# Designing a nanobody against RecU, one mutant at a time

An aspartate on a helix of RecU, a Holliday junction resolvase, sits among tyrosines, leucines and lysines, giving this site a mix of charge and hydrophobic surface. The binder is a nanobody, numbered sequentially rather than by an antibody scheme.

Target: MNYPNGKPYSKNKPLDGRKSSPFSSNIEYGGRGMTLEKDIEQSNTFYLKSGIAVIHKKPTPVQIVNVHYPKRSKAVINEAYFRTPSTTDYNGVYNGYYIDFEAKETKNKTSFPLNNIHAHQVEHMKNTYHQKGIVFLMIRFKSLDEVYLLPYSKFEKYWQRYINNIKKSITVEEIRKNGYHIPYQYQPRLNYLKAVDKLILDESEDRV

Starting nanobody: EVQLVESGGGLVQAGGSLRLSCVASGITFGNNLQAWYRQPPGNERDWVATIMGFTTFYADSVKGRFTVSRDNAKNTLYLQMNSLEPEDTATYYCWDRRNRIWGQGTLVTVSS

A model of the two together, with the target as the first chain:
């Protein structure tokens, strides 16, 4: 249970060792071993403390069923159910824009499987996009150590292809063509707001 | 009271350089979107360059010759203009998207 976003291979194990050489150990220097979620949280903390943006992970939705009070000032949740997410995991404000995105990893080297995305989340992305939100997927190809921002406007056609049973994934080439590369750097770890700048300007009428 | 004040315009020979400044008061530029526009004599106002967040963009006619930058400590937007041509003659305006305000403009005249 090492990567909560998407499991391209096995539910019992992370990605099997596809490394065929000792040189592959160099790929793990720097932010290697960190999840995409941890890299995003480091970047979001930097943005907040620097006054650049306010972007947070949303709380895990639960339905509380039973609470115990062993002391009058303490509450212990004895029973709760996880609720199905109806929205994306991250949102916030950057330069007056509403930012809304989902982050996913895959160990697959050639494609990103779409079965990892809930239809409820895509409907939320669609509704947010039509209200002029800045909506995207952040996709990490873990074995390639590459991260991309895929705008909802480009993602929509691949989602339609998926629900029409034409193809179950987006190839890495399609993501490279239609997305914005997010480089790793020292601080913030993932400067994904640089890619958001490009998305806003490419899809916005605000230049004029 | 909020205002943008451009300066640094003037007369320059073709091939020369100028640096325009736009100082904001009453607001902070920060990481917000600011832009330079220009209005050639007798023509409409044209987009020149944009800075926002971490990224800059330029009109095709000025790419490689003009550079937009921002100094947040001085609350000042800059436009460095190199290799100036007579077609660059215009009144240059600073624009701030968040507050939707324009500066008064600074005239640039490029003589041949």
């Amino acid at each position: 249970m090492n990567y909560p976003n998407g499991k391209p291979y096995s539910k019992n194990k992370p990605l099997d060792g596809r490394k065929s050489s000792p040189f592959s150990s160099n790929i793990e220097y720097g932010g290697r071993g960190m999840t995409l979620e941890k890299d995003i949280e480091q970047s979001n903390t930097f943005y907040l403390k620097s006054g650049i943006a306010v972007i947070h992970k949303k709380p895990t939705p639960v339905q509380i069923v039973n609470v115990h009070y062993p002391k009058r000032s303490k509450a212990v949740i004895n029973e709760a159910y996880f609720r199905t997410p109806s929205t994306t995991d991250y949102n916030g404000v950057y330069n007056g824009y509403y930012i809304d995105f989902e982050a996913k990893e895959t160990k697959n080297k050639t494609s990103f499987p779409l079965n990892n995305i809930h239809a409820h989340q895509v409907e939320h992305m669609k509704n947010t996009y039509h209200q002029k939100g800045i909506v995207f997927l952040m996709i990490r190809f873990k074995s390639l150590d590459e991260v991309y921002l895929l705008p909802y406007s480009k993602f929509e056609k691949y989602w339609q292809r998926y629900i029409n049973n034409i193809k179950k994934s987006i190839t890495v080439e399609e993501i490279r063509k239609n997305g914005y590369h997010i480089p790793y750097q020292y601080q913030p770890r993932l400067n994904y707001l640089k890619a958001v700048d490009k998305l806003i300007l490419d899809e916005s009428e605000d230049r004029v | 009271e909020v205002q943008l004040v451009e300066s640094g315009g003037g007369l320059v020979q073709a091939g020369g350089s100028l640096r325009l400044s736009c100082v904001a008061s009453g607001i902070t530029f920060g990481n917000n979107l600011q832009a330079w526009y220009r209005q050639p004599p007798g023509n409409e106002r044209d987009w020149v360059a944009t800075i926002m967040g971490f990224t800059t963009f330029y009109a095709d006619s000025v790419k490689g010759r003009f550079t937009v930058s921002r100094d947040n400590a001085k609350n000042t937007l800059y436009l460095q203009m190199n290799s100036l041509e007579p077609e660059d003659t215009a009144t240059y305006y600073c624009w701030d998207r968040r507050n939707r305000i324009w500066g008064q403009g600074t005239l640039v005249t490029v003589s041949s």

All structures and outcomes here are computational predictions, so any effect on binding is a plausible estimate, not a measured result.

The aspartate is the target's Asp197. The nanobody's CDR2 lies against its helix, while CDR1 and CDR3 reach the target's Asn95 and Tyr97, respectively. Each mutant is compared with the baseline, the best design so far. Edited residues always belong to the nanobody.

## Mutant 1

Problem: Asn32 in CDR1 makes a backbone hydrogen bond with the target's Asn95, and Met52 in CDR2 rests against the target's Asp197 and Ile200. What follows from Asn32→Pro with Met52→Glu?

Solution: The mutant is inferior by the score, and the model cannot place it reliably. Proline restricts the backbone, and glutamate brings negative charge near Asp197. Either could be responsible.

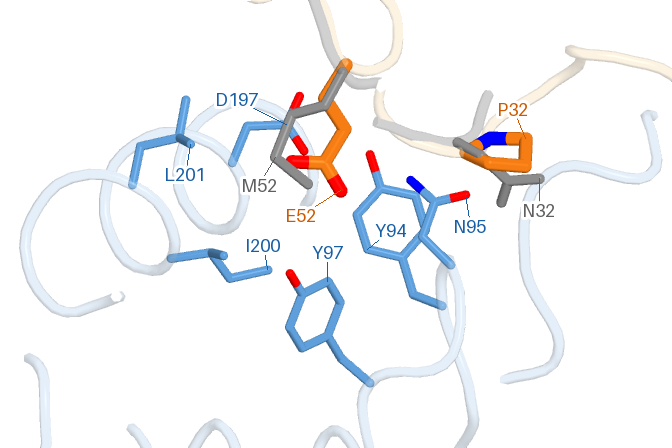
Met52→Glu and Asn32→Pro, laid onto the earlier pose near target Asn95, Asp197 and Ile200, with old side chains gray, new ones orange and target residues blue. Throughout, dashed lines are the polar contacts of just the one model drawn; the text follows the consensus of the predictions, so the two can differ.

## Mutant 2

Problem: Asn32 has its backbone bond to the target's Asn95, while Gly53 in CDR2 only grazes Tyr94, Asn95 and Asp197. How do Asn32→Phe and Gly53→Thr fare?

Solution: The pair is superior by the score and becomes the baseline. Phe32 merely brushes Asn95, but Thr53 hydrogen-bonds to Tyr94 and Asn95 and leans against Tyr94. A small polar side chain plausibly fills space that glycine leaves empty, though the two edits cannot be credited separately.

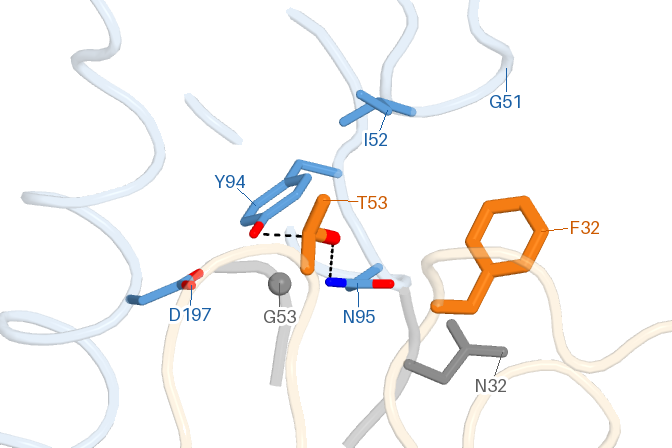
Gly53→Thr and Asn32→Phe near target Ile52, Tyr94, Asn95 and Asp197.

## Mutant 3

Problem: In CDR2, Phe54 nestles among the target's Tyr47, Ile52, Asn191, Leu193 and Lys194, its backbone bonded to Asp197. Phe57 covers Asp197, Lys198 and Leu201. What do Phe54→Leu and Phe57→Gln do?

Solution: By the score, this mutant is inferior, with no dependable docking position. Both aromatic rings go at once, so the cost could come from either.

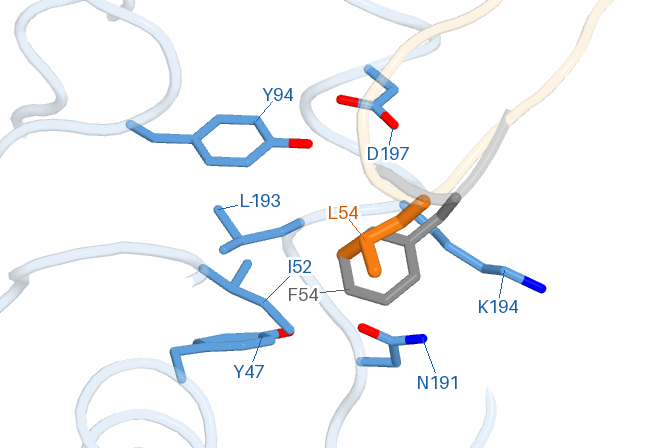
Phe54→Leu among target Tyr47, Ile52, Leu193 and Lys194.

## Mutant 4

Problem: Phe54 occupies the pocket lined by the target's Tyr47, Ile52 and Leu193. What happens with Phe54→Val alone?

Solution: The result is inferior by the score, and its placement is uncertain. Valine is hydrophobic but short, and probably cannot span the surfaces that the ring reaches.

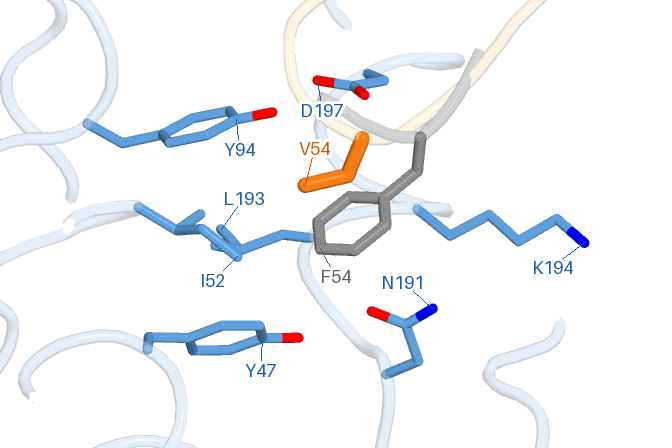
Phe54→Val beside target Tyr47, Ile52, Leu193 and Asp197.

## Mutant 5

Problem: Phe32 makes only glancing contact with the target's Asn95. How does Phe32→Trp compare?

Solution: The two are level by the score, so phenylalanine stays. Trp32 lies more fully against Asn95, but extra contact with this polar loop residue apparently adds little.

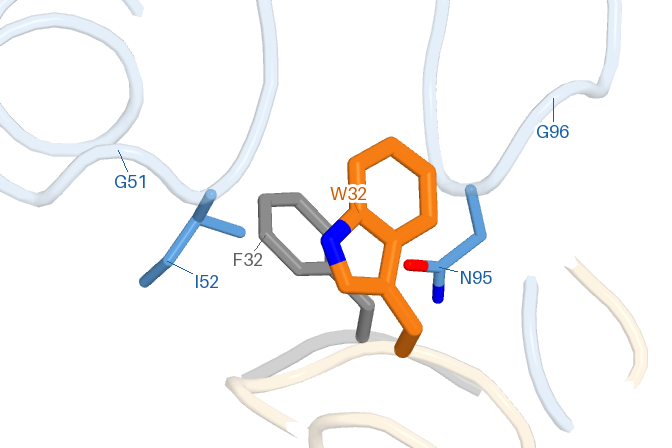
Phe32→Trp near target Ile52, Asn95 and Gly96.

## Mutant 6

Problem: Phe57 lies across the target's Asp197, Lys198 and Leu201. What is the effect of Phe57→Leu?

Solution: The score is essentially unchanged, and the baseline stands. Leu57 touches only Leu201, which the nanobody's Met52 now also reaches. A ring seems dispensable here, perhaps because an aliphatic chain covers that leucine adequately.

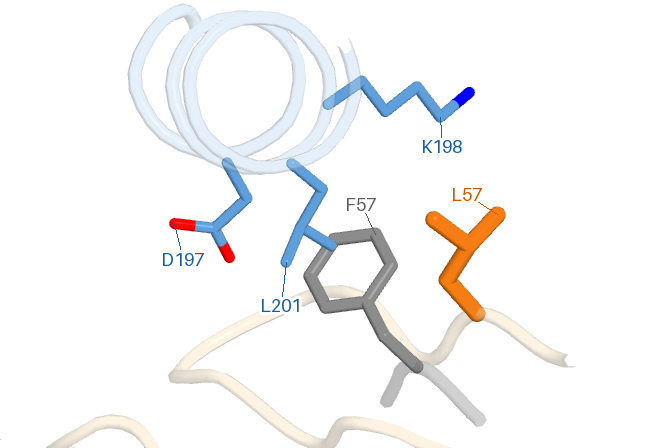
Phe57→Leu against target Asp197, Lys198 and Leu201.

## Mutant 7

Problem: In the current baseline, Arg97 of CDR3 rests against the target's Tyr97. Where does Arg97→Lys leave the design?

Solution: It is on a par with the baseline and is not adopted. Lys97 keeps the Tyr97 contact, presumably because either long, positive side chain can lie along an aromatic ring.

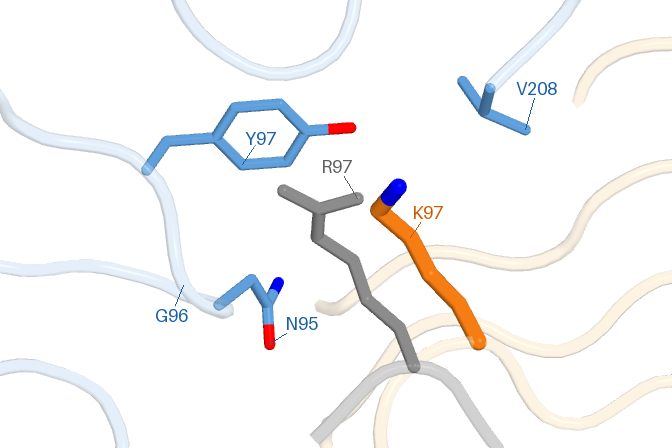
Arg97→Lys near target Asn95, Tyr97 and Val208.

## Mutant 8

Problem: The Phe54 ring contacts the target's Tyr47, Ile52, Asn191, Leu193 and Lys194. What comes of Phe54→Asp?

Solution: This mutant is far inferior by the score, and no trustworthy complex emerges. Although Lys194 might offer a charge partner, aspartate would give up the hydrophobic contacts and bring its negative charge close to Asp197.

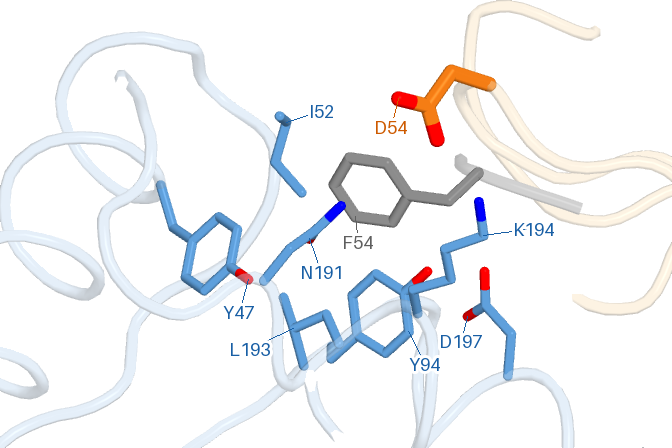
Phe54→Asp among target Tyr47, Leu193, Lys194 and Asp197.

## Mutant 9

Problem: Asn31 in CDR1 skims the target's Ile52 and Asn95, and Phe54 sits in its pocket. How does Asn31→Thr combine with Phe54→Asp?

Solution: The combination is far inferior by the score, again without a reliable pose. Asp54 alone is enough for a large drop, and Thr31 does not make up for it.

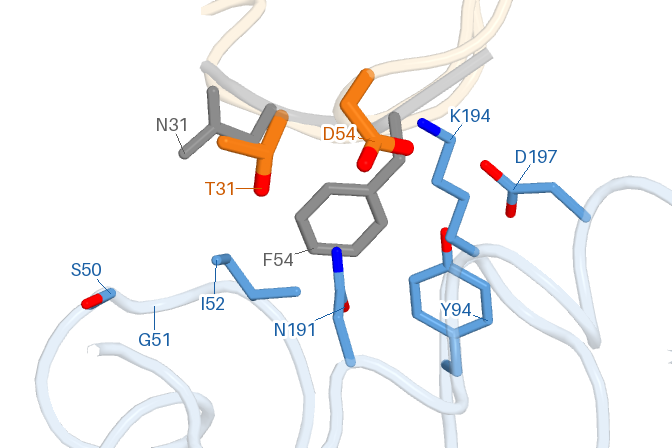
Phe54→Asp and Asn31→Thr, laid onto the earlier pose near target Ile52, Lys194 and Asp197.

## Mutant 10

Problem: Asn31 has only slight contact with the target's Ile52 and Asn95. What does Asn31→Arg bring?

Solution: Mutant and baseline score alike, so asparagine remains. Arg31 settles against the target's Ile52, and the nanobody's Arg97 gains contact with Val208, including a hydrogen bond to its backbone. The contacts do not explain why these additions yield no gain.

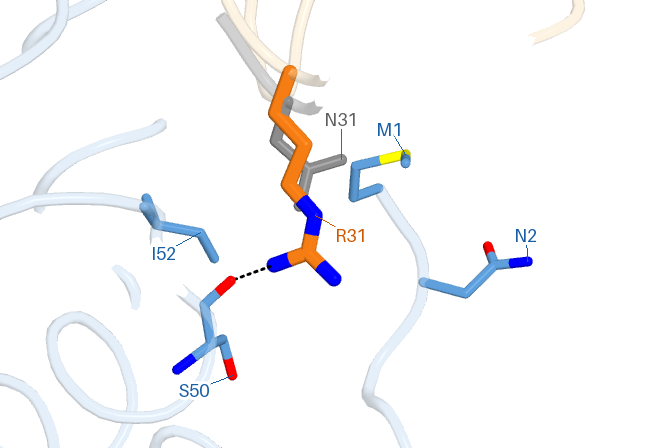
Asn31→Arg near target Met1, Asn2, Ser50 and Ile52.

## Mutant 11

Problem: Phe54 fills the pocket beside the target's Leu193 and Lys194. Its neighbor Thr55 touches Asp197 and hydrogen-bonds to it through both backbone and side chain. How do Phe54→Arg and Thr55→Ser perform?

Solution: Together they are far inferior by the score, and the binding position is unresolved. Serine keeps a hydroxyl, whereas arginine puts charge into a largely hydrophobic pocket beside Lys194. Given the other edits at 54, arginine is the likelier cause, though it is not tested alone.

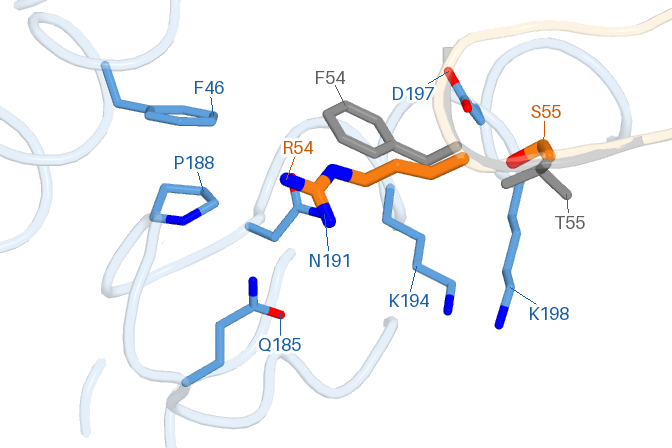
Phe54→Arg and Thr55→Ser, laid onto the earlier pose near target Asn191, Lys194, Asp197 and Lys198.

## Mutant 12

Problem: Phe32 lightly touches the target's Asn95. What difference does Phe32→Tyr make?

Solution: The score hardly moves, and Phe32 is retained. Tyr32 makes fuller contact with Asn95, but its hydroxyl gains no hydrogen bond to the target. All three aromatics serve similarly, suggesting a loose fit here.

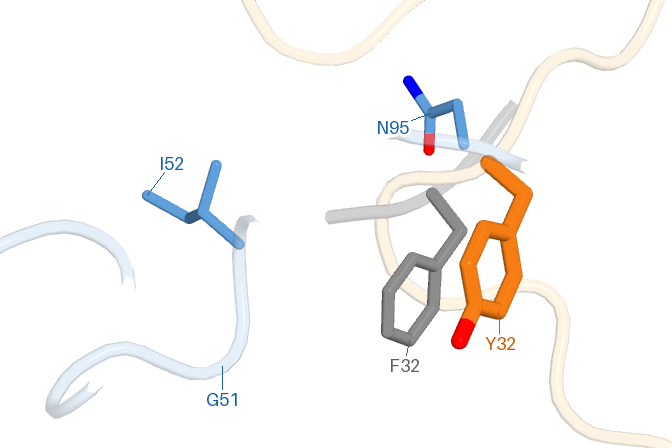
Phe32→Tyr beside target Gly51, Ile52 and Asn95.

## Mutant 13

Problem: Asn31 sits just within reach of the target's Ile52 and Asn95. How does Asn31→Leu fare?

Solution: It ties with the baseline, which stays. Leu31 meets the target's Ile52, a reasonable hydrophobic pairing. Since arginine makes that contact with the same result, this position probably contributes little.

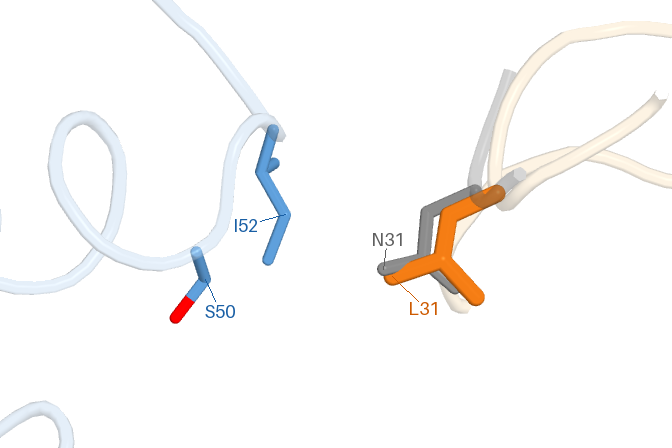
Asn31→Leu next to target Ser50 and Ile52.

## Mutant 14

Problem: Phe57 spans the target's Asp197, Lys198 and Leu201. What results from Phe57→Arg?

Solution: Arginine is superior by the score and enters the baseline. Arg57 keeps contact with Leu201 and forms a salt bridge with Asp202, while the nanobody's Met52 and Thr55 also reach Leu201. Leucine at 57 covers Leu201 without a gain, so the charged tip is the likely advantage.

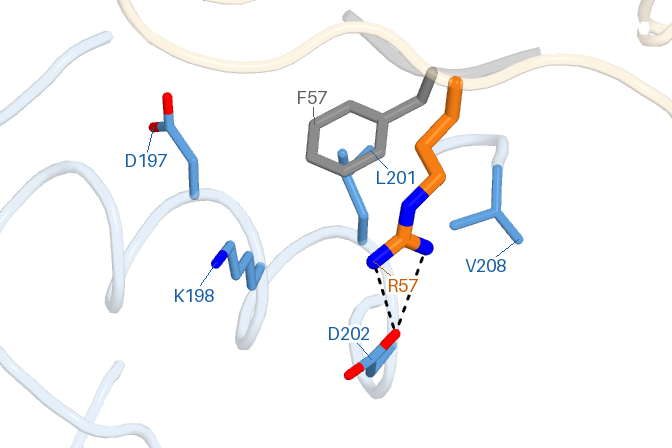
Phe57→Arg near target Lys198, Leu201 and Asp202.

## Mutant 15

Problem: Met52 contacts the target's Asp197, Ile200 and Leu201. Thr55 touches Asp197 and Leu201, with a backbone hydrogen bond to Asp197. What happens with Met52→Ile and Thr55→Val?

Solution: The score rates this mutant superior, and both edits carry forward. The nanobody's Ile52 holds Asp197 and Leu201. Val55 no longer shows the backbone bond but lies against Lys194, Asp197 and Lys198. Compact, branched side chains may suit this helix face, where lysine stems offer hydrophobic surface. Neither edit is isolated.

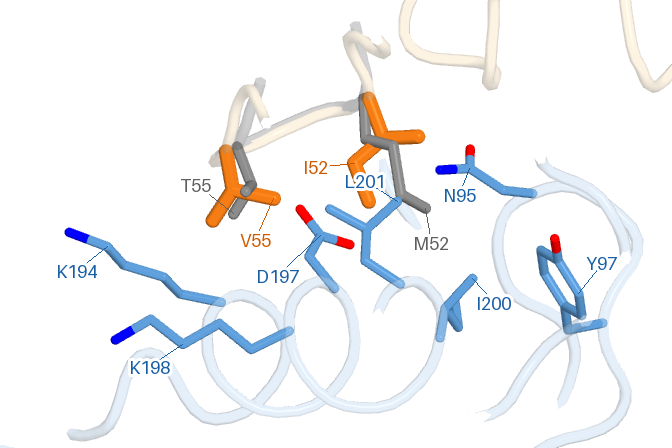
Thr55→Val and Met52→Ile along target Lys194, Asp197, Lys198 and Leu201.

## Mutant 16

Problem: Arg98 in CDR3 has no lasting contact with the target. What does Arg98→Gly change?

Solution: The designs are comparable by the score, and Arg98 stays. Gly98 makes no steady contact either, which fits a position outside the interface. The nanobody's framework Trp47 loses its contact with the target's Arg207, at no evident cost.

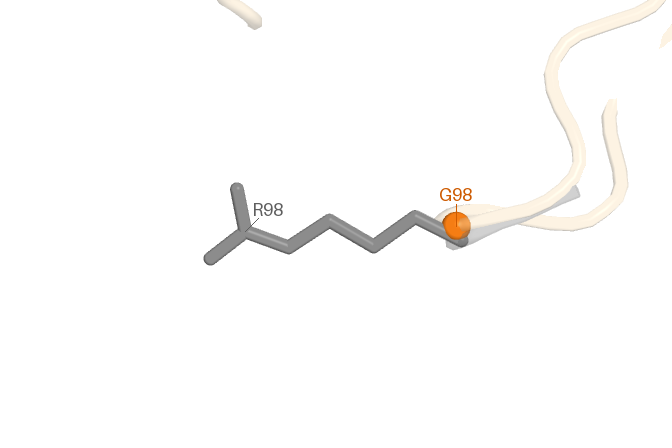
Arg98→Gly, with no target residue close enough to be drawn.

## Mutant 17

Problem: The nanobody's Ile52 rests against the target's Asp197 and Leu201, while Arg57 touches Leu201 and pairs with Asp202. What do Ile52→Asp and Arg57→Gly produce?

Solution: They produce a design far inferior by the score, which the model cannot dock with confidence. Aspartate would face Asp197 with a like charge, and glycine removes the salt bridge. Both strip cover from Leu201, so both may contribute.

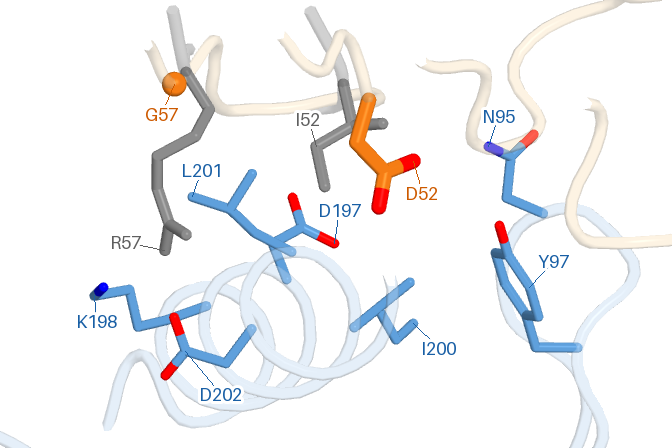
Ile52→Asp and Arg57→Gly near target Asp197, Leu201 and Asp202.

## Mutant 18

Problem: Thr53 touches the target's Ile52 and Tyr94 and hydrogen-bonds to Tyr94 and Asn95. Arg97 now lies against Tyr97 and Asp206, hydrogen-bonds to Tyr97 and the Asn95 backbone, and forms a salt bridge with Asp206. How do Thr53→Asp and Arg97→Lys compare with the baseline?

Solution: By the score they are far inferior, with no settled pose. Asp53 would put charge into a close-fitting spot near Asp197, making it a suspect. Lys97 makes little difference in mutant 7, but arginine has more partners in this baseline, so that edit may matter too.

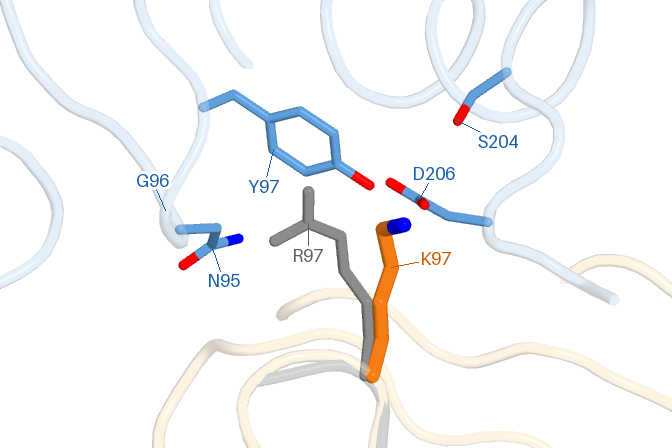
Arg97→Lys, laid onto the earlier pose near target Asn95, Tyr97 and Asp206.

## The resulting design

The best design is mutant 15, carrying Asn32→Phe, Met52→Ile, Gly53→Thr, Thr55→Val and Phe57→Arg. It is far superior to the start by the score, and its interface is predicted with confidence.

Final nanobody: EVQLVESGGGLVQAGGSLRLSCVASGITFGNFLQAWYRQPPGNERDWVATIITFVTRYADSVKGRFTVSRDNAKNTLYLQMNSLEPEDTATYYCWDRRNRIWGQGTLVTVSS

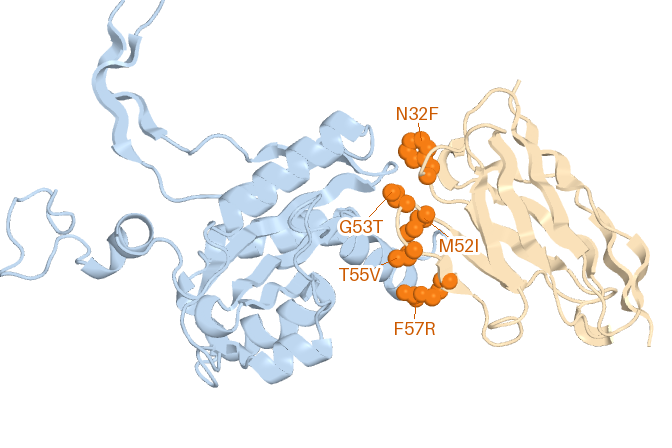
The whole final complex, with the target pale blue, the nanobody pale orange and side chains that differ from the start as orange spheres.

## What this target wants

The predictions favor an interface carried by CDR2. Keep Phe54 in the pocket around the target's Tyr47, Ile52 and Leu193, since every mutant replacing it is inferior. Beside it, the best design uses small, uncharged Thr53 to hydrogen-bond with the target's Tyr94 and Asn95. Branched hydrophobic side chains at 52 and 55 are favored as a pair along the Asp197 helix. Arginine at 57 both covers the target's Leu201 and reaches Asp202.

Around this core, the nanobody's Arg97 and Arg100 pair with the target's Asp206, and its framework Tyr37 and Trp47 meet the target's tail at Arg207 and Val208. Position 32 accepts any of the three aromatics, and single edits at 31 and 98 change little.

The predictions argue against shrinking the side chain at 54 or giving it a charge. Acidic residues at 52 and 53, close to the target's Asp197, also look best avoided, although those appear only alongside other edits.